The starting design is a 63-residue minibinder that lays its second helix across a double zinc ribbon domain-containing protein from Flavobacteriales.

Target sequence, possibly one domain of the protein: MFKDFVNLIYPLQCAGCSSPLVQSEKAICSGCWMELKNFDQHDQSKFLYHSSIQYHYFSYRFIKNDVIQQILHQIKYNGNKTAAFVLGVQLGNLIKKKHKADEDCTLVPVPVSVKKRRKRGYNQAEIIAEGISSVTNYTVNNQLLIRKNSLKTQTMSTVVERWENIENEYQLNSQLKQQSNIIIVDDVVTTGATLYHCIQALKGQYRNLYAAAVAAV

Starting binder: HGGGEDDAEKKKYYRAEIKKNKKRLKYLLANPNPDDDIKEDEREDEIHDVKVLIFMYKKLLAQ

Backbone model:
Amino acid sequence: MFKDFVNLIYPLQCAGCSSPLVQSEKAICSGCWMELKNFDQHDQSKFLYHSSIQYHYFSYRFIKNDVIQQILHQIKYNGNKTAAFVLGVQLGNLIKKKHKADEDCTLVPVPVSVKKRRKRGYNQAEIIAEGISSVTNYTVNNQLLIRKNSLKTQTMSTVVERWENIENEYQLNSQLKQQSNIIIVDDVVTTGATLYHCIQALKGQYRNLYAAAVAAV
Amino acid sequence: HGGGEDDAEKKKYYRAEIKKNKKRLKYLLANPNPDDDIKEDEREDEIHDVKVLIFMYKKLLAQ
């Protein structure tokens, strides 16, 4: 494989610490995996959206200036899709362990804006969802939610307090057929604002709603 | 506390959160990062999050 040849000359670096990866390591070295701090799955009531979410699956605690922030920055700004995918695999294993084995779900990645998609070349939540899919066999539906393009005149100071369109930032795609069990997938949940919007857009359209993220505060 | 006192405590919290987030929003709008694309992207994301939180808490107050 060409990839194996490149690794002999220019070793791939860990997304967390930049140390060279050994051949058994994919994107994140063993040391950085061990430094990640687990999110407590018993903490299901932390976010304001919890009444609409049956359960949330968060792998790690988000801590500023810690290895998790460095990894997420590499994914977001340096295009480390492999790191996004392997974190998705880990999150998928968490879901398999905790979720009802006989319940099928659809993975719905939180859409990024058109501007960010163009700038980054991909949606990190889609890659994370693909990682989850690879171990759960849940289908990824990246068309269910559409982020409304570009009403971004929000930089003007007099419009800062006008919000009538915030509810409509995310829309349900009219091509969906049926209610399903949905897992909304994101990279980081800090305030829960993005999940709040996604939940509002999906209101009344799902049988059971879940959230999954690589990290949460 | 009883139900009525819990509701008053919740609304006090919502008002405090609105005030905090409006203050943060003013700071973010006044302090752009024109020479750092990553910091500007993070600023835009935080502006969005803060606006959503203000909207959400205002909705909760109105119920």

The early, acidic part of that helix meets the target's Y77 and the basic K115, K116 and R120. Its later, more hydrophobic turns rest against the target's W163, I166, A193 and H197. All structures and changes in binding described here come from computational prediction, not measurement. Each variant is built on the best design so far, the incumbent, and compared with it.

The first variant changes H to A at position 48 and K to L at position 51. H48 hydrogen-bonds to the target's E169, while K51 only grazes target Q154 and W163. The modelled interaction gets weaker, and the binder can no longer be placed reliably. Losing the histidine's hydrogen bond may contribute, though either mutation could be responsible.

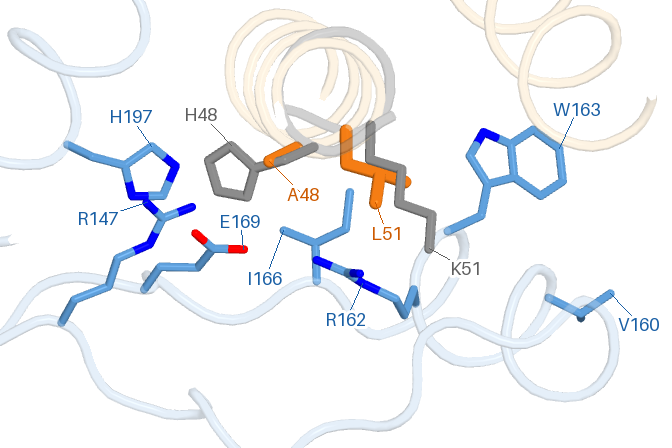
H to A at position 48 and K to L at position 51, with old side chains gray, new ones orange, and target residues including W163 and E169 blue. Only one of the repeated predictions is pictured each time, with dashes for its possible hydrogen bonds; the text follows the consensus of the predictions, so the two can differ.

Next come L to W at position 25 and D to Y at position 45. L25, on the first helix, has no lasting target contact, and D45 forms a salt bridge with target K116. This is a much poorer predicted binder, with no dependable bound arrangement. Two large rings may be hard to accommodate, especially when one replaces a charge pair.

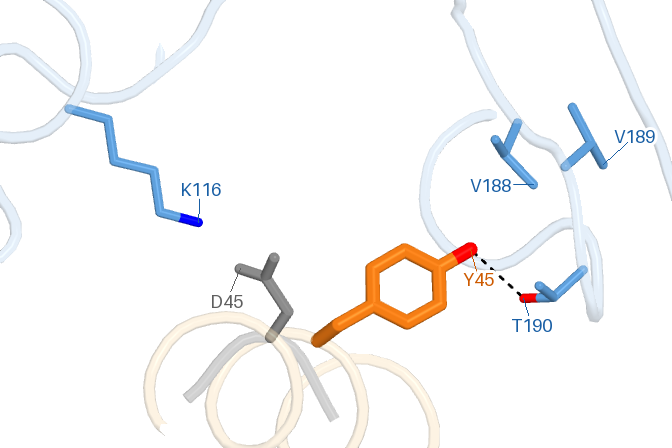
D to Y at position 45, with target K116, V188, V189 and T190.

Another variant combines D to E at position 49 with F to V at position 55. D49 rests against target A193, and F55 against target W163, I166 and E167. The modelled interaction gets much stronger, making this the incumbent. E49 hydrogen-bonds to target T194, and V55 keeps the ring's partners while adding target H197. Binder H48 also gains a hydrogen bond to target R147, although contacts with target L48 disappear. A longer acid and a smaller hydrophobe may together let the helix settle more snugly.

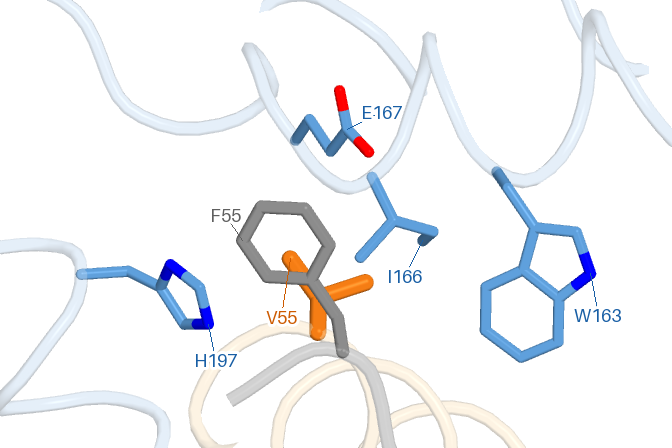
F to V at position 55, with target W163, I166, E167 and H197.

On that background, the mutations are D to E at position 45 and L to Y at position 60. D45 pairs with target K76 and K116, and L60 touches the target's Y49. The result is a far poorer predicted binder. E45 keeps both salt bridges and adds one to target R120, while Y60 merely brushes target L48. The contacts do not readily explain so large a drop, but they show that an extra salt bridge guarantees nothing.

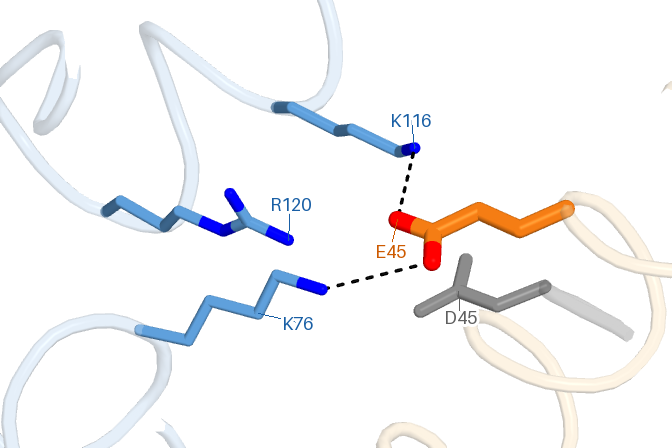
D to E at position 45, with target K76, K116 and R120.

The next pair is E to D at position 49 and V to F at position 52. E49 bonds to target T194, and V52 lies against target A193 and H197. The modelled interaction weakens. F52 reaches further, adding target I166, E169 and Y170, but D49 loses the hydrogen bond and binder H48 stops packing against target R147. The ring may disturb its neighbors, or the shorter acid may fall short here.

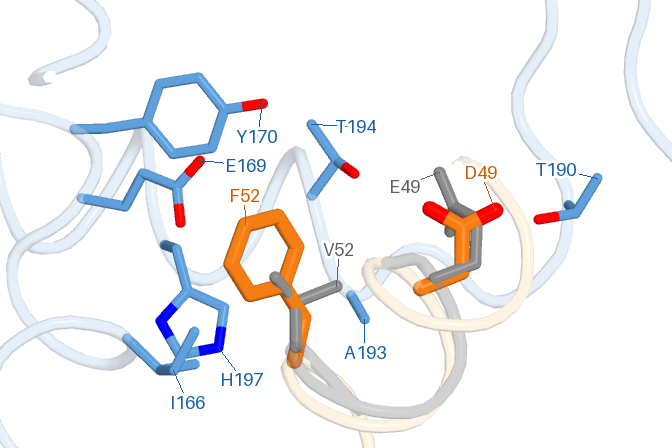
V to F at position 52 and E to D at position 49, with target residues including Y170, T194 and H197.

Near the start of the helix, a variant changes D to N at position 41 and E to G at position 42. D41 hydrogen-bonds to target Y77 and pairs with target K116 and R120, whereas E42 only skims target H73 and Y77. The modelled interaction becomes far weaker. Neither new residue holds a contact, the binder shifts, and its E44 loses a salt bridge to target K115. Removing two charges and adding a flexible glycine probably loosens this end.

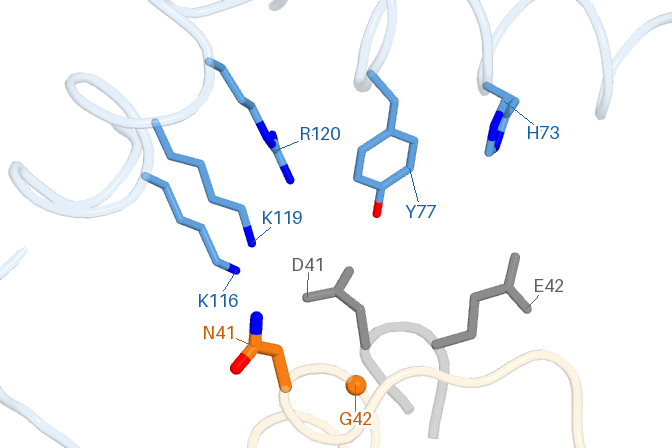
D to N at position 41 and E to G at position 42, with target residues including Y77, K116 and R120.

Then come I to V at position 38 and V to L at position 52. I38 leans on target H73 and Y77, and V52 on target A193 and H197. This variant is a better predicted binder and becomes the incumbent. V38 retains target Y77, L52 nestles among target I166, Y170, T194 and H197, and binder E49 gains a hydrogen bond to target T191. Leucine plausibly fills this hollow more fully than valine, although the two mutations are not tested separately.

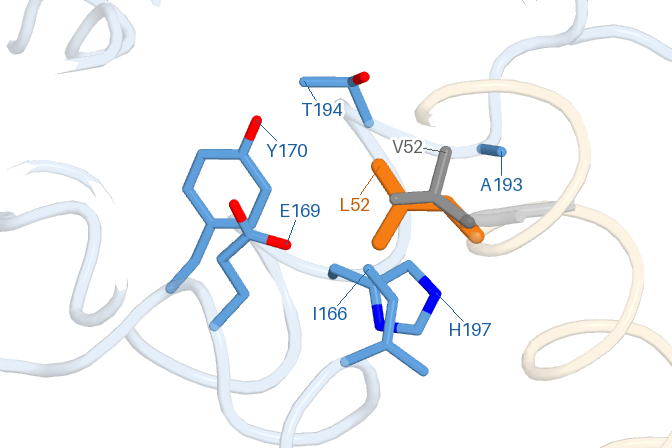
V to L at position 52, with target residues including I166, Y170, T194 and H197.

With V38 and L52 carried forward, the next changes are E to S at position 42 and K to L at position 59. E42 has only glancing contact with target H73 and Y77, and K59 lies against target Y196. Predicted binding is about the same, so the incumbent stays. S42 grazes target Y77 and L59 moves to target E167, suggesting that neither original side chain is essential.

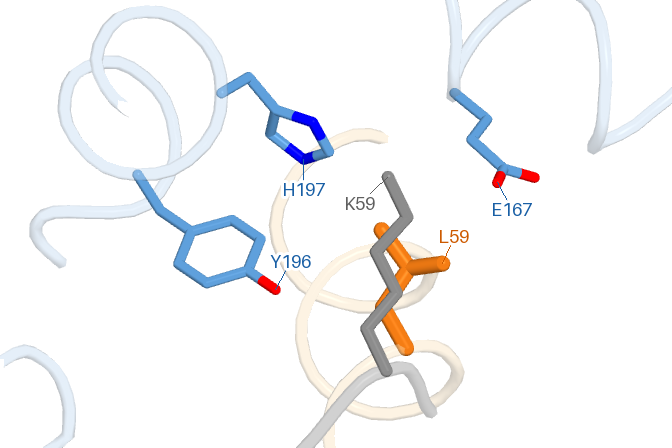
K to L at position 59, with target E167, Y196 and H197.

Another variant changes D to V at position 41 and E to L at position 42. In the incumbent, D41 engages target Y77 and R120, while E42 remains at the fringe. A poorer predicted binder results. V41 finds no steady partner, L42 just brushes target Q69, and binder V38 and E44 lose their contacts. Hydrophobic side chains seem a poor substitute for acids beside this basic patch.

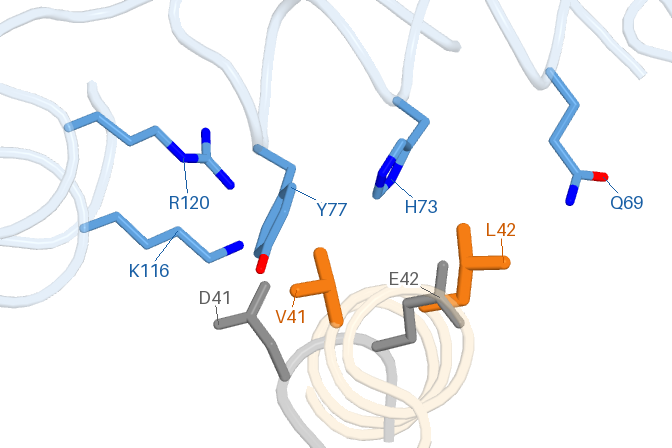
D to V at position 41 and E to L at position 42, with target residues including Q69, Y77 and R120.

In mid-helix, H to P at position 48 accompanies V to I at position 50. H48 hydrogen-bonds to target R147 and E169 and touches target Y170, while V50 has no consistent partner. The modelled interaction gets weaker. P48 scarcely reaches target R147, I50 stays unengaged, and the binder moves. Proline cannot reproduce histidine's hydrogen bonds and tends to distort helices, either of which could explain the loss.

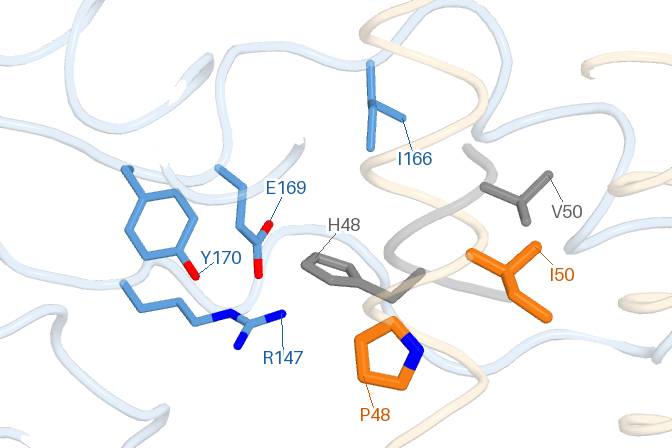
H to P at position 48 and V to I at position 50, with target R147, I166, E169 and Y170.

The following variant carries Y to E at position 13 and L to F at position 52. Y13, on the first helix, makes no steady target contact, and L52 occupies the hollow by target I166 and Y170. It is a poorer predicted binder. The pose changes, with F52 now against the target's Y49, T191, G192, A193 and Y196, and binder H48 parts from target R147. Phenylalanine here has now twice accompanied a loss, hinting that the ring is too bulky.

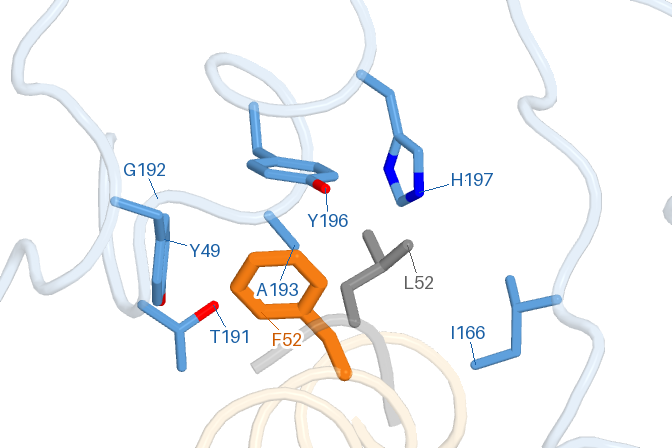
L to F at position 52, with target residues including Y49, I166, T191 and Y196.

Two starting residues return with V to I at position 38 and E to D at position 49. V38 touches target Y77, and E49 hydrogen-bonds to target T190, T191 and T194. The modelled interaction is essentially unchanged, and the incumbent is kept. I38 still meets Y77, while D49 bonds only to T191. The shorter acid appears adequate in this setting, and the result also points toward L52 as the likelier source of the earlier gain it shared with V38.

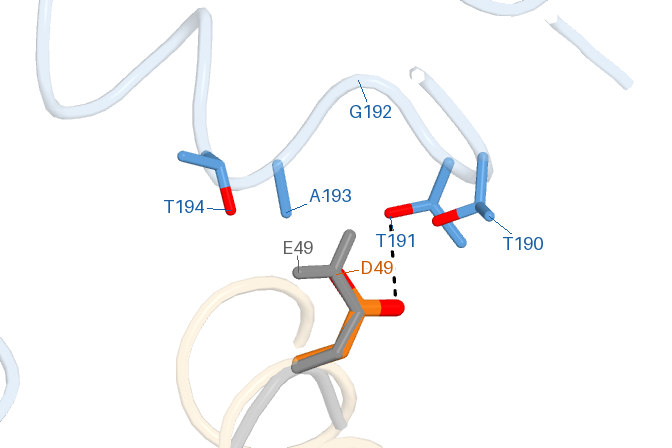
E to D at position 49, with target T190 through T194.

Next are L to Y at position 29 and D to Q at position 45. L29 reaches target V160 from the first helix, and D45 pairs with target K116. Predicted binding holds about level, and neither mutation is adopted. Y29 skims target R162, while Q45 hydrogen-bonds to target Y77 and rests against K116. A neutral polar side chain can apparently stand in for this salt bridge.

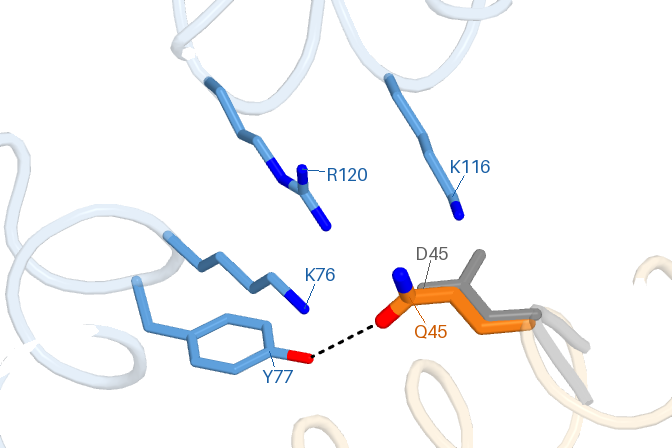
D to Q at position 45, with target K76, Y77, K116 and R120.

The next variant pairs D to L at position 41 with E to Y at position 49. D41 holds target Y77 and R120, and E49 hydrogen-bonds to target T190, T191 and T194. The modelled interaction gets much weaker. No trustworthy placement emerges, so the new contacts are unknown. The likely cost is the removal of two polar anchors at once, perhaps compounded by a ring crowding the threonines.

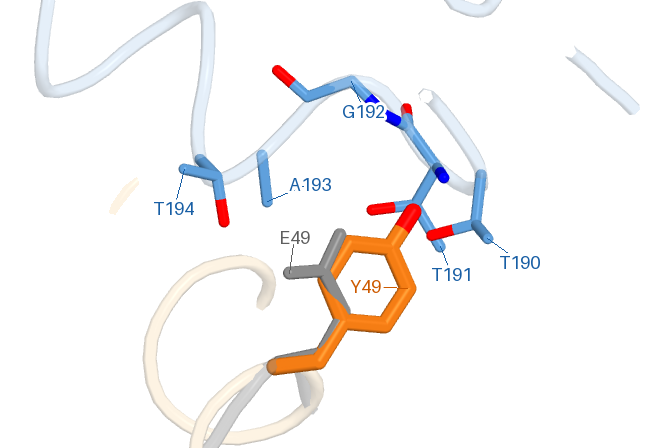
E to Y at position 49, laid onto the incumbent's pose, with target T190 through T194.

A further variant joins V to L at position 38 with D to Y at position 45, replacing residues that contact target Y77 and K116, respectively. Here the modelled interaction weakens. L38 turns to target H73, Y45 hydrogen-bonds to target T190, and binder D41 loses its salt bridge to target R120. The tyrosine's new bond may not repay the disruption along the basic patch.

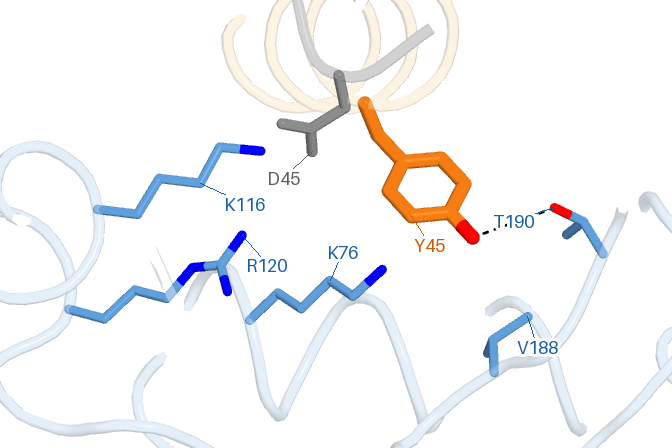
D to Y at position 45, with target K76, K116, R120, V188 and T190.

Then I to V at position 47 is combined with V to L at position 55. I47 only grazes target V159, while V55 sits among target W163, I166, E167 and H197. Predicted binding hardly differs, and the incumbent remains. V47 has no lasting partner, L55 gives up W163 but keeps the other three, and binder Y57 picks up the target's Y49. Position 55 seems to have room for a slightly larger aliphatic side chain.

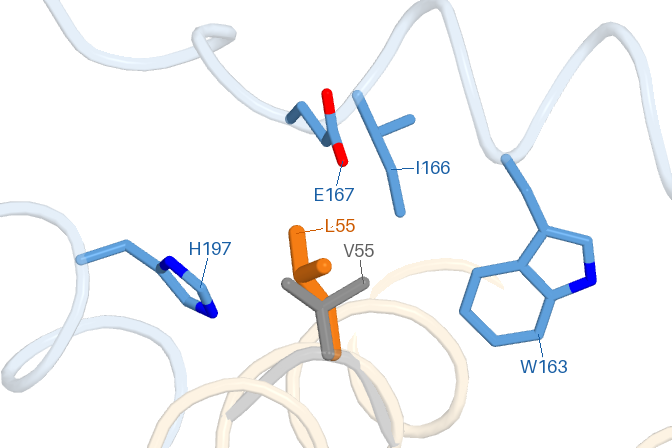
V to L at position 55, with target W163, I166, E167 and H197.

Another pair is E to K at position 49 and V to N at position 55. E49 bonds to the three target threonines, and V55 covers the patch around target W163 and I166. This is a poorer predicted binder. K49 makes no consistent contact, N55 only skims its surroundings, and binder L52 loses touch with target I166. Lysine cannot accept hydrogen bonds as an acid does, and asparagine is ill suited to a largely hydrophobic surface, so either may contribute.

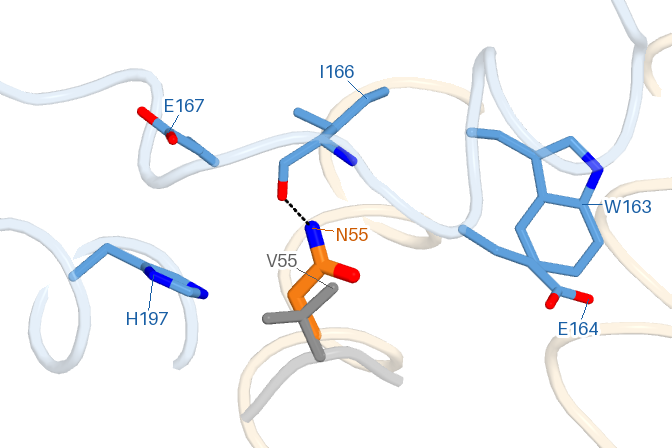
V to N at position 55, with target W163, E164, I166, E167 and H197.

The best design overall is the surviving incumbent, a far better predicted binder than the start, with a confidently modelled interface. It carries I to V at position 38, D to E at position 49, V to L at position 52 and F to V at position 55.

Final binder: HGGGEDDAEKKKYYRAEIKKNKKRLKYLLANPNPDDDVKEDEREDEIHEVKLLIVMYKKLLAQ

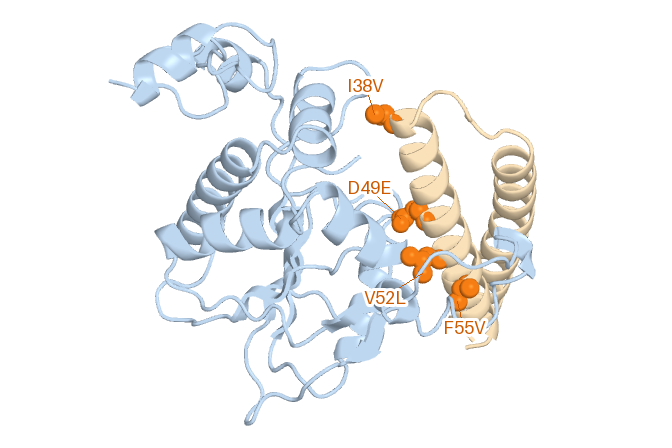
The whole final complex, with the target pale blue, the binder pale orange, and the side chains that differ from the start as orange spheres.

Against this target, the predictions favor a helix whose binding face runs from acidic to aliphatic. At the acidic end they favor aspartate at position 41, facing target Y77 and R120, with binder E44 paired to target K115. Position 45 takes aspartate or glutamine beside target K116, and position 38 takes valine or isoleucine against target Y77. In the middle, they favor histidine at position 48 for target R147 and E169, and an acid at position 49 for the threonines, where aspartate appears to serve about as well as glutamate once L52 is present. Further along, they favor leucine at position 52 and valine or leucine at position 55, against the surface around target I166 and H197. Positions 29, 42, 47 and 59 look more forgiving.

The predictions disfavor removing the acid at position 41 or 49, replacing H48 with alanine or proline, placing aromatic rings at position 45 or 52, and putting asparagine at position 55. Because the mutations come in pairs, each of these preferences is an inference. Together they suggest choosing side chains that fit without displacing their neighbors, rather than those that simply make the most contacts.